Side-chain changes in a nanobody modelled against chicken glutathione S-transferase

Target, the C-terminal domain of Gallus gallus glutathione S-transferase: DLKERALIDMYVEGLADLYELIMMNVVQPADKKEEHLANALDKAANRYFPVFEKVLKDHGHDFLVGNKLSRADVHLLETILAVEESKPDALAKFPLLQSFKARTSNIPNIKKFLQPGSQRKPRL

Starting binder, a 124-residue nanobody (VHH): QVQLVESGGGLVQPGGSLRLSCAASGFNARFIIMGWFRQDPGKEREFVAALLWNYPITAYADSVKGRFTISRDNAKNTLYLQMNNPKPEDTAVYYCARIDGLATMLDIDSYDYWGQGTQVTVSS

Predicted starting complex, target first:
């Protein structure tokens, strides 16, 4: 479905921006790391997570697009996990994202991909 | 239990090459940063290079850029430092170090686990 593919692409592009911001904290100088991290966490909590919580709420389905697993869901999960490395309670205000994380993390192929030491394709 | 064991140190001629290895165990964290620091007698340890395990994110000290390459082998759980064109000022004890998480790889105080060190001597 062309509408579904457009939504998936849009969600992936937005999530990639937040993900990169979070991950690049690891190369920040010591005197910039707190400011950089605070900015990234603020965007997660006030810009990105509210949007995806609303998406799940509006359609009531288990996945972001088309009531089935797509790469948008994988990107959202990866981004949530990266945010939680720095702020473990990041999803406290987002109960649908909490349920999404638990559900999606237990899908067998995703569970295997998430294991420590698994190979990942370069993104940067 | 995290253990880091360095090897591969020794005497090397200027302009030659040497590869350091760090055998690691305890890969049970989602995000792992591993790196190399070095220390002259009576001085503070200084950052050499680091990477985020299984991600294409690396950092190098300016003094080693273009000469040293950090890499890893997932199958062997081993971090490497390829030291090309070493100079007498590269003489030091080299330490393998690790962070579990997404802290900045440039900040020595973020590293929780350290190896015993391996001596590299570049003849003058």
């Amino acid at each position: 479905d062309l509408k579904e593919r457009a939504l998936i692409d849009m969600y992936v592009e937005g999530l990639a921006d937040l993900y990169e911001l979070i991950m690049m904290n690891v190369v920040q100088p010591a005197d910039k790391k707190e400011e950089h991290l605070a900015n990234a966490l603020d965007k997660a909590a006030n810009r990105y997570f509210p949007v995806f919580e609303k998406v799940l709420k509006d359609h009531g389905h288990d996945f972001l697009v088309g009531n089935k697993l797509s790469r948008a869901d994988v990107h959202l999960l990866e981004t949530i996990l990266a945010v939680e490395e720095s702020k473990p309670d990041a999803l406290a205000k987002f109960p649908l994202l909490q349920s999404f994380k638990a559900r999606t993390s237990n899908i067998p192929n995703i569970k295997k991909f998430l294991q420590p030491g698994s190979q990942r394709k370069p993104r940067l | 239990q995290v253990q880091l064991v360095e090897s591969g140190g020794g005497l090397v001629q200027p302009g030659g090459s040497l590869r350091l290895s760090c055998a690691a165990s305890g890969f049970n964290a989602r995000f792992i940063i591993m790196g190399w620091f070095r220390q002259d007698p009576g001085k503070e340890r200084e950052f050499v290079a680091a990477l985020l395990w299984n991600y294409p994110i690396t950092a190098y000290a300016d003094s080693v850029k273009g000469r040293f390459t950090i890499s890893r082998d997932n199958a062997k759980n081993t971090l490497y430092l390829q030291m090309n064109n070493p100079k007498p000022e590269d003489t030091a004890v080299y330490y393998c170090a690790r962070i579990d998480g997404l802290a900045t790889m440039l900040d020595i105080d973020s590293y929780d686990y350290w190896g015993q060190g391996t001596q590299v001597t570049v003849s003058s």

The site comprised a largely hydrophobic helical face of the target, including Y19, M23, V26, V27, L81 and A82, bordered by K33, E85 and the stretch from L114 onward. All three binder CDRs touched it in the starting model. Residues are numbered sequentially along each chain, without an antibody scheme. All structures and all changes in binding were computed, and none was measured. Each trial modified the running best, initially the starting binder, and was compared with it.

Trial 1, N54Q/Y55V/T104V, was predicted to destabilize the complex greatly and gave no reliable binding geometry. In CDR2, N54 had hydrogen-bonded to the target backbone at G117 and S118, and Y55 had rested on target Y19, M23 and R120. In CDR3, T104 had bonded to the backbone of target V26 and Q28. Lengthening the amide, removing the ring and deleting the hydroxyl could each have contributed.

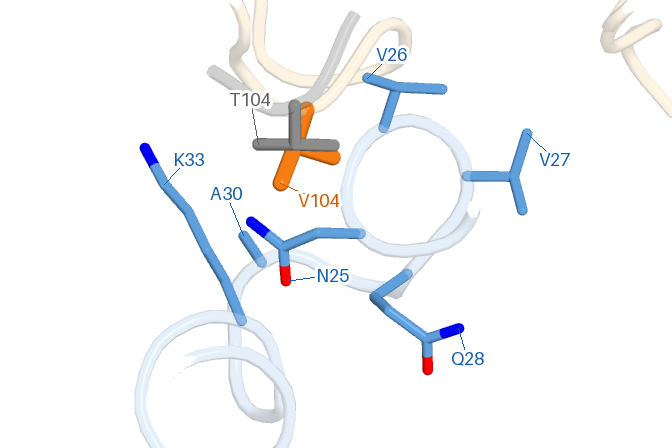
T104V near target V26, Q28 and K33, with the old side chain gray, the new one orange and target residues blue. The close-ups each come from a single predicted structure, whose polar contacts are dashed; the description keeps to bonds found in a majority of the models.

In trial 2, N28T/M105I was strongly disfavored by the calculation, which could not place the binder with confidence. N28 in CDR1 had only grazed target P116, whereas M105 in CDR3 had covered target V26 and V27 and formed a main-chain hydrogen bond with V26. Both replacements branch at the beta carbon, which can restrict a loop, but their effects were not separated.

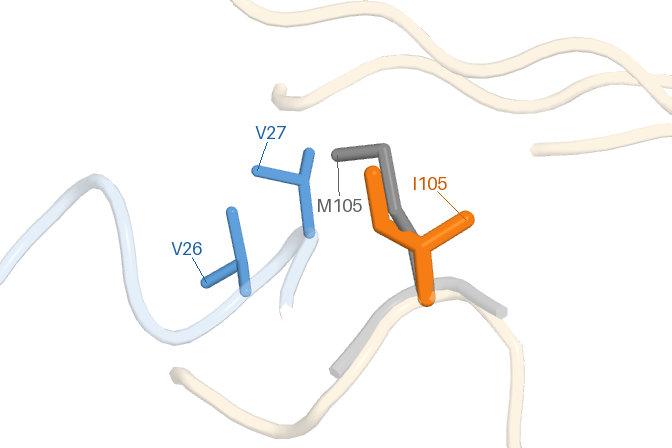
M105I beside target V26 and V27.

Trial 3 combined A29M/N54Y/L102V and was predicted to be highly deleterious, leaving the pose uncertain. L102 in CDR3 had sat among target M23, V26, A82 and E85, a space that the shorter valine might fill poorly. The variant also replaced the hydrogen-bonding amide of N54 with a bulky ring and enlarged A29, at the CDR1 edge near target P116.

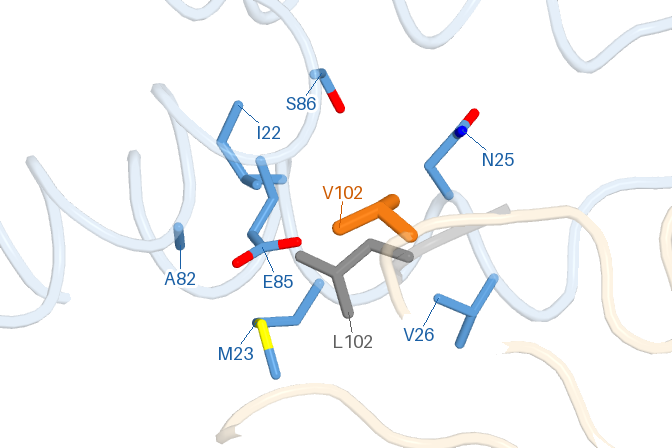
L102V laid onto the earlier pose, among target M23, V26, A82 and E85.

The single change M105D, in trial 4, was predicted to destabilize the complex severely. No dependable pose emerged. Aspartate is short, charged and costly to remove from water, so it probably could not replace methionine against the nonpolar side chains of target V26 and V27.

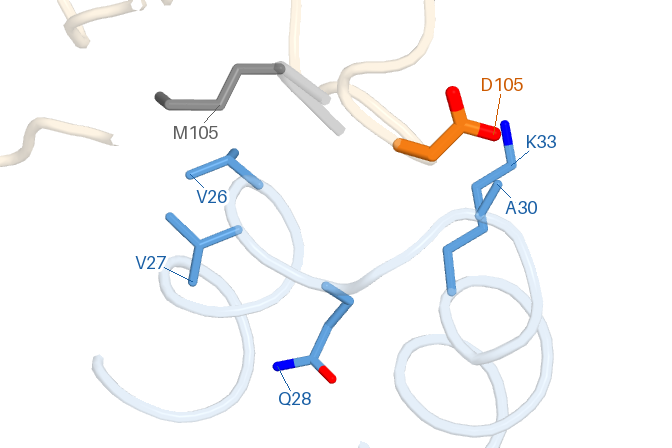
M105D laid onto the earlier pose, near target V26 and V27.

The calculation disfavored Y55R in trial 5. Of the tyrosine's partners on the target, arginine retained Y19 but lost M23 and R120. Binder R30 also lost its hydrogen bond to target L114, and binder I57 its contact with target V26. A flexible cation probably covered this surface less well than a flat ring, and may have been repelled by target R120.

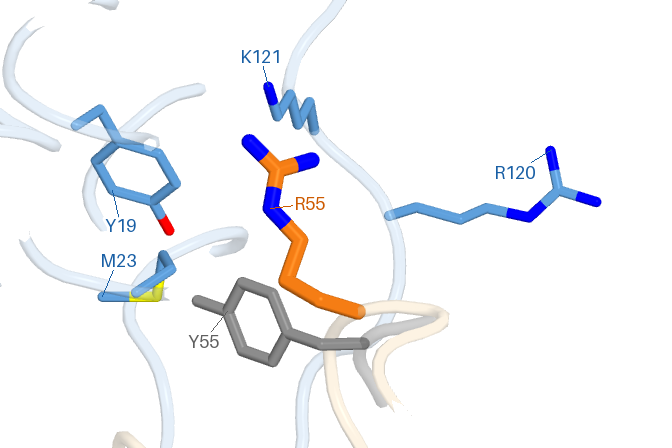
Y55R with target Y19, M23 and R120.

Trial 6, F27L/T104S, was predicted to be neutral. Position 27 in CDR1 stayed marginal, brushing target G117 instead of P116. S104 kept a hydrogen bond to the backbone of target Q28, but lost the bond to V26 and the packing on K33. The same R30 and I57 contacts lapsed as in trial 5, suggesting that these were dispensable. The starting binder remained the running best.

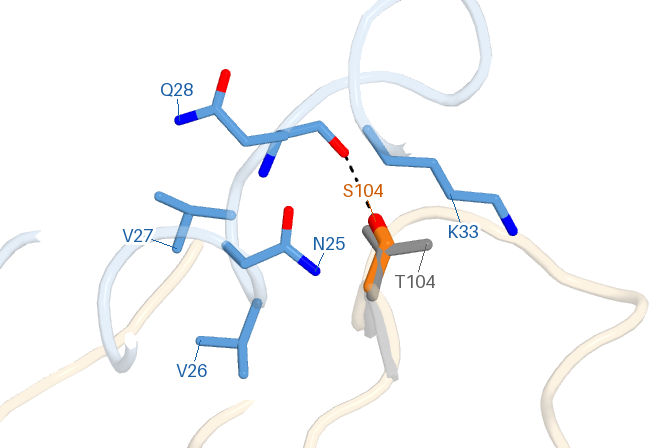
T104S near target V26, Q28 and K33.

In trial 7, M105I/L106Y was predicted to stabilize the complex and became the running best. I105 preserved the packing and main-chain bond with target V26, while Y106 settled against target V27, which leucine had scarcely reached. Binder Y55 gained contact with target E20, although several contacts lapsed, including the bond from binder T104 to target Q28. The added aromatic surface may have helped. Isoleucine was evidently acceptable at 105 in this context, pointing to N28T or its pairing with M105I as the difficulty in trial 2.

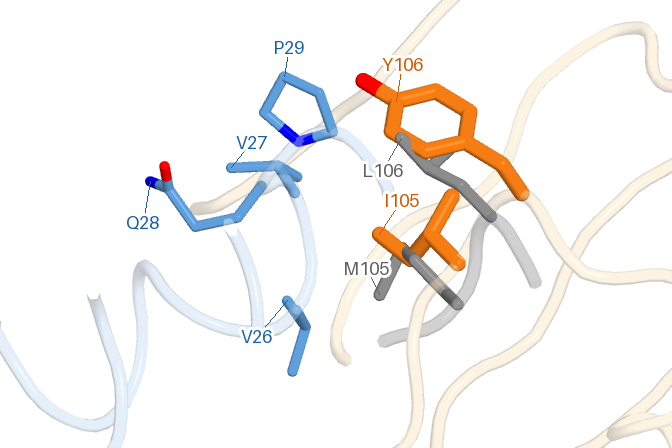
M105I/L106Y with target V26, V27, Q28 and P29.

A103E, tested alone in trial 8, was predicted to be beneficial and was carried forward. This CDR3 position had only skimmed target V26, and the glutamate also came within marginal reach of target K33. Attraction between the opposite charges is a plausible explanation, although no steady salt bridge appeared. Binder I105 gained packing on target V27, while binder T104 lost its bond to target V26.

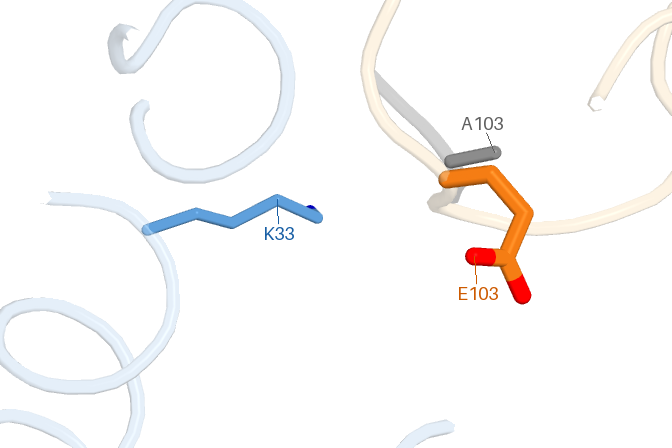
A103E near target K33.

Trial 9, R30H/I57V/S110N, was favored by the calculation, and all three changes were retained. In CDR1, R30 had lain against target L81, bonding to the L114 backbone in some models. H30 instead hydrogen-bonded to target E78 and packed against E78, F113 and L114, a setting suited to a compact ring that can donate a hydrogen bond. In CDR2, the smaller V57 touched target V27 rather than M23 and M24. Position 110 in CDR3 made no persistent contact before or after. Binder F27, F31 and L52 gained contacts with target P116, E78 and V26, respectively, while F31 left target M23. No single change could be credited.

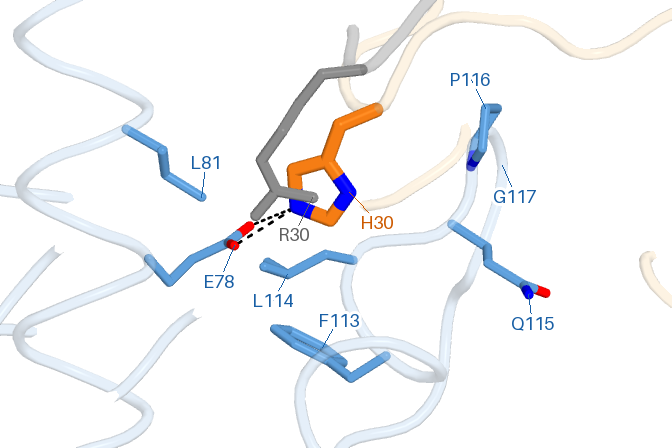
R30H among target E78, L81, F113 and L114.

In trial 10, T104S alone was predicted to be neutral and was not kept. Serine lay against target K33 just as threonine had, so the threonine methyl group appeared to add little.

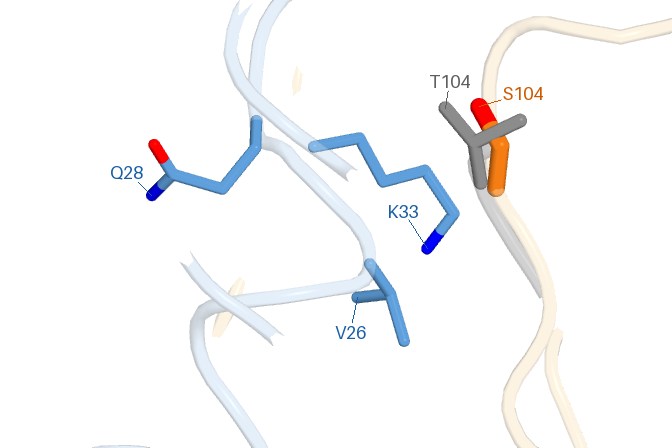
T104S with target V26, Q28 and K33.

Trial 11 introduced N54G/Y106F, which the calculation strongly disfavored. Glycine lost the hydrogen bond from N54 to the backbone of target S118. Phenylalanine still packed on target V27 but lacked the bond that Y106 by then made to its backbone. Binder Y55 gained a bond to target Y19, yet the three neighboring contacts acquired in trial 9 disappeared. Removing two polar anchors may have loosened the whole interface, and glycine may also have made CDR2 more flexible.

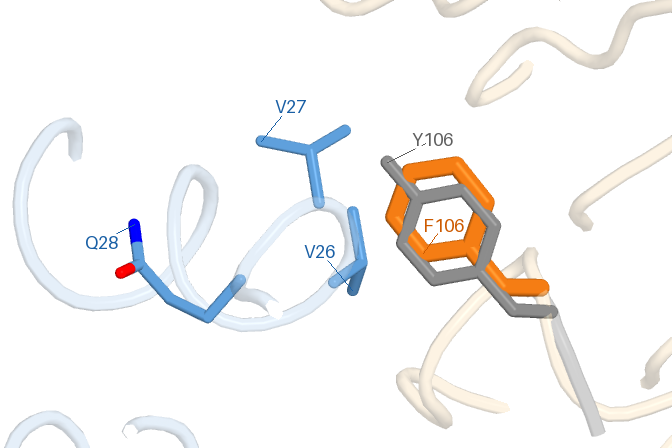
Y106F beside target V26, V27 and Q28.

F31W/I32K/T58Y, in trial 12, was predicted to destabilize the complex. F31 in CDR1 had nestled among target Y19, E78, L81, A82 and E85, and tryptophan exchanged Y19 for M23 while keeping the rest. Position 32 stayed clear of the target, and position 58 in CDR2 remained at the fringe of target V27. Binder H30 lost packing on target E78, and binder L52 on target V26. The larger ring may have displaced its neighbors, although the other changes could have altered the loops from within.

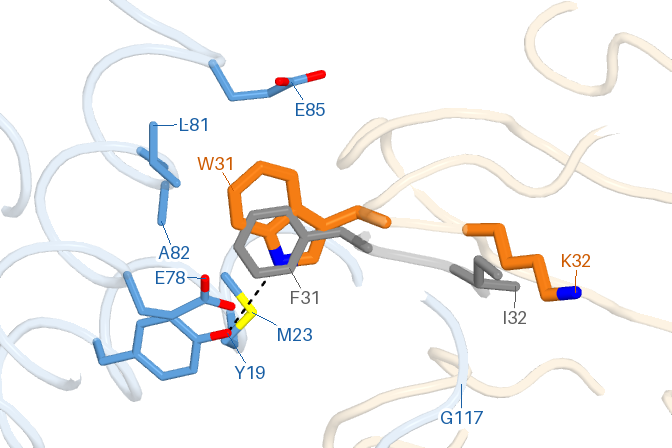
F31W/I32K with target Y19, M23, E78, L81, A82 and E85.

Trial 13, F31G/V57P/I105T, was predicted to be severely deleterious and yielded no well-defined complex. Glycine removed the ring lying across target Y19, L81 and A82, proline constrained the CDR2 backbone near target V27, and threonine put a hydroxyl where isoleucine had met target V26 and V27. Any of these could have undermined the hydrophobic center of the interface.

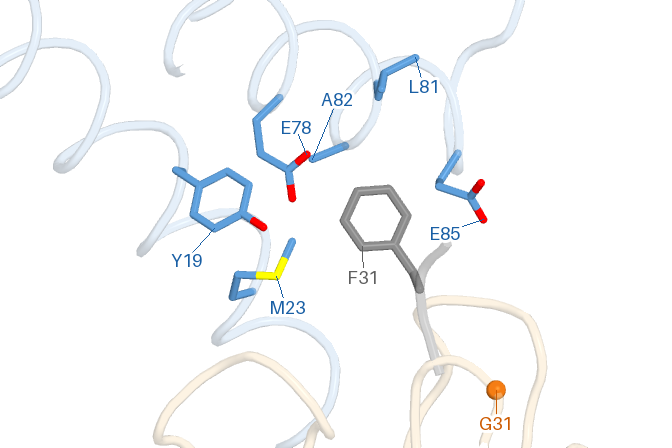
F31G laid onto the earlier pose, among target Y19, E78, L81, A82 and E85.

The calculation heavily disfavored F27L/L102Q/I105S in trial 14, and the binder's placement was again unresolved. L102 and I105 had both packed on target V26, with L102 also reaching M23 and A82. Polar replacements would cover these groups poorly and could bury unsatisfied hydrogen-bonding atoms. F27, which touched only target P116, seemed a less likely cause given trial 6.

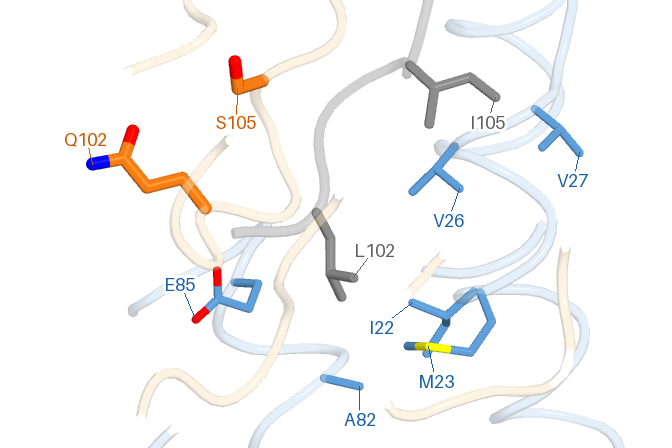
L102Q/I105S laid onto the earlier pose, near target M23, V26, V27 and A82.

In trial 15, Y55L/T104Y was predicted to be deleterious. L55 kept the tyrosine's contacts with target Y19, E20 and M23. Y104 retained target K33, added packing on A30 and hydrogen-bonded to the backbone of Q28 and A30. Binder F31 and V57 gained target M23 and M24, respectively, while binder L102 lost target V26. That central loss or the missing ring at 55 may have outweighed the gains, but the contacts did not clearly explain the result.

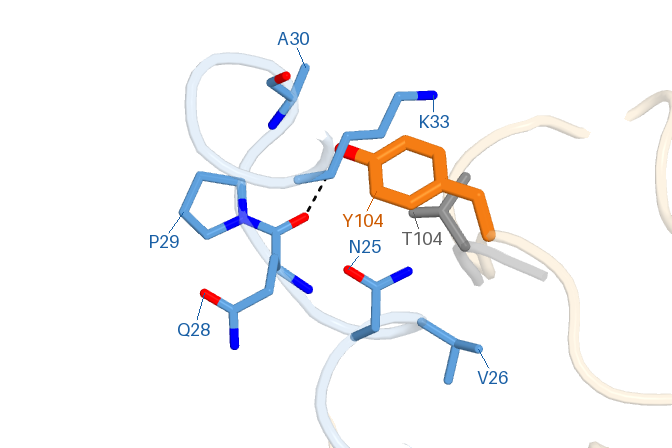
T104Y with target Q28, A30 and K33.

Trial 16, N28E/A29I/Y55K, was predicted to destabilize the complex sharply, with no credible pose. Lysine removed the aromatic surface facing target Y19, E20 and M23, and any attraction to E20 was apparently insufficient to rescue the variant. Binder N28 and A29 had only skirted the target loop around P116, but their replacement might have reshaped CDR1.

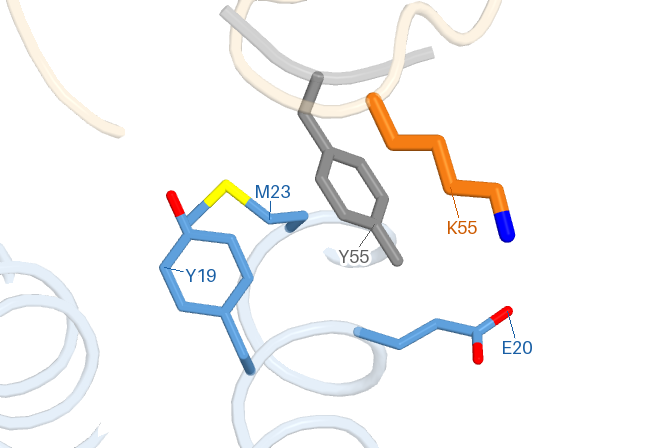
Y55K laid onto the earlier pose, beside target Y19, E20 and M23.

F27P/T104S/Y106P was disfavored by the calculation in trial 17. P27 left target P116, and P106 gave up both the packing and the hydrogen bond with target V27. Binder I105 also lost target V27, and binder F31 lost target E78. S104 still touched target K33 and had been neutral alone, which implicated one or both prolines, through lost ring contacts or altered loop shape.

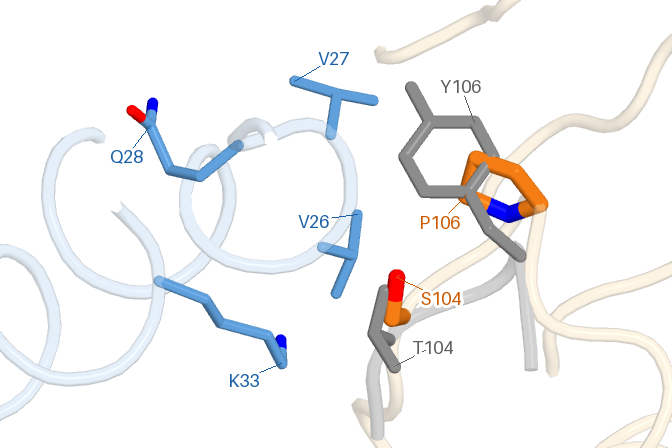
T104S/Y106P near target V26, V27, Q28 and K33.

In trial 18, F27L alone was predicted to be neutral and was not adopted. Leucine made no lasting contact with the target, suggesting that the packing of phenylalanine on target P116 contributed little.

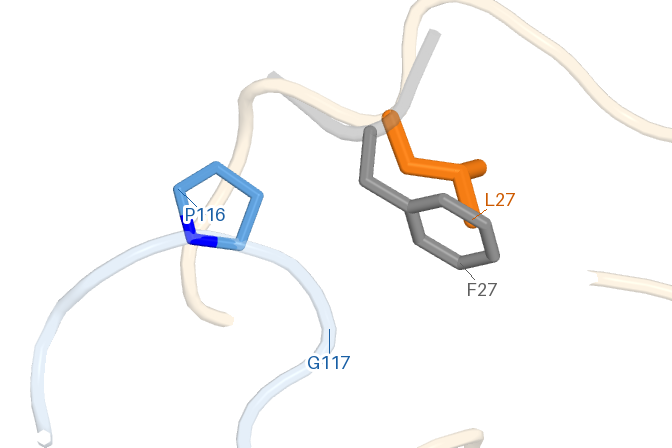
F27L near target P116 and G117.

The best design overall was that of trial 9, carrying R30H/I57V/A103E/M105I/L106Y/S110N. It was strongly favored over the starting binder by the calculation, and its interface was modelled with confidence.

Final binder: QVQLVESGGGLVQPGGSLRLSCAASGFNAHFIIMGWFRQDPGKEREFVAALLWNYPVTAYADSVKGRFTISRDNAKNTLYLQMNNPKPEDTAVYYCARIDGLETIYDIDNYDYWGQGTQVTVSS

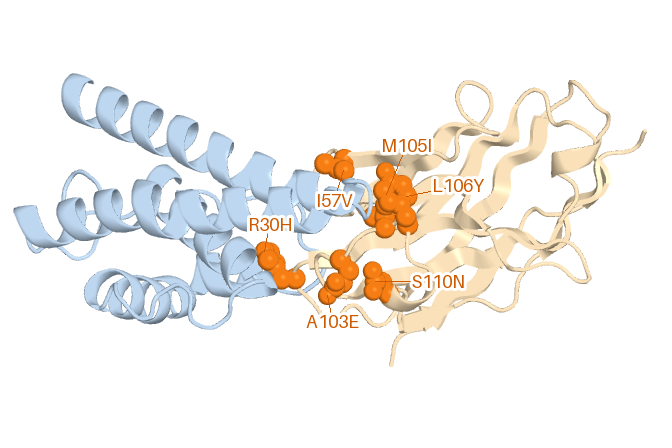
The final complex, with the target pale blue, the binder pale orange and side chains that differ from the start as orange spheres.

Taken together, the predictions favored hydrophobic coverage of the target's helical face. Binder F31 supplied a medium-sized ring against target Y19, L81 and A82, and Y55 an aromatic surface over target Y19, E20 and M23. Binder L102 and I105 provided aliphatic packing around target V26, reinforced by the main-chain bond from 105, while V57 and Y106 covered target V27. At the rim, the favored design had hydrogen-bonding side chains: binder H30 toward target E78, N54 toward the backbone of target S118, and Y106 toward that of target V27. An acidic residue at binder 103, near target K33, was beneficial in the calculation. Leucine at binder 27 and serine at 104 were tolerated.

The predictions argued most directly against aspartate at binder 105 and arginine at 55. With less certainty, because the changes came in groups, they also argued against other replacements of Y55, small polar residues at 105, a shorter or polar residue at 102, glycine or tryptophan at 31, loss of N54, and proline in the contacting loops.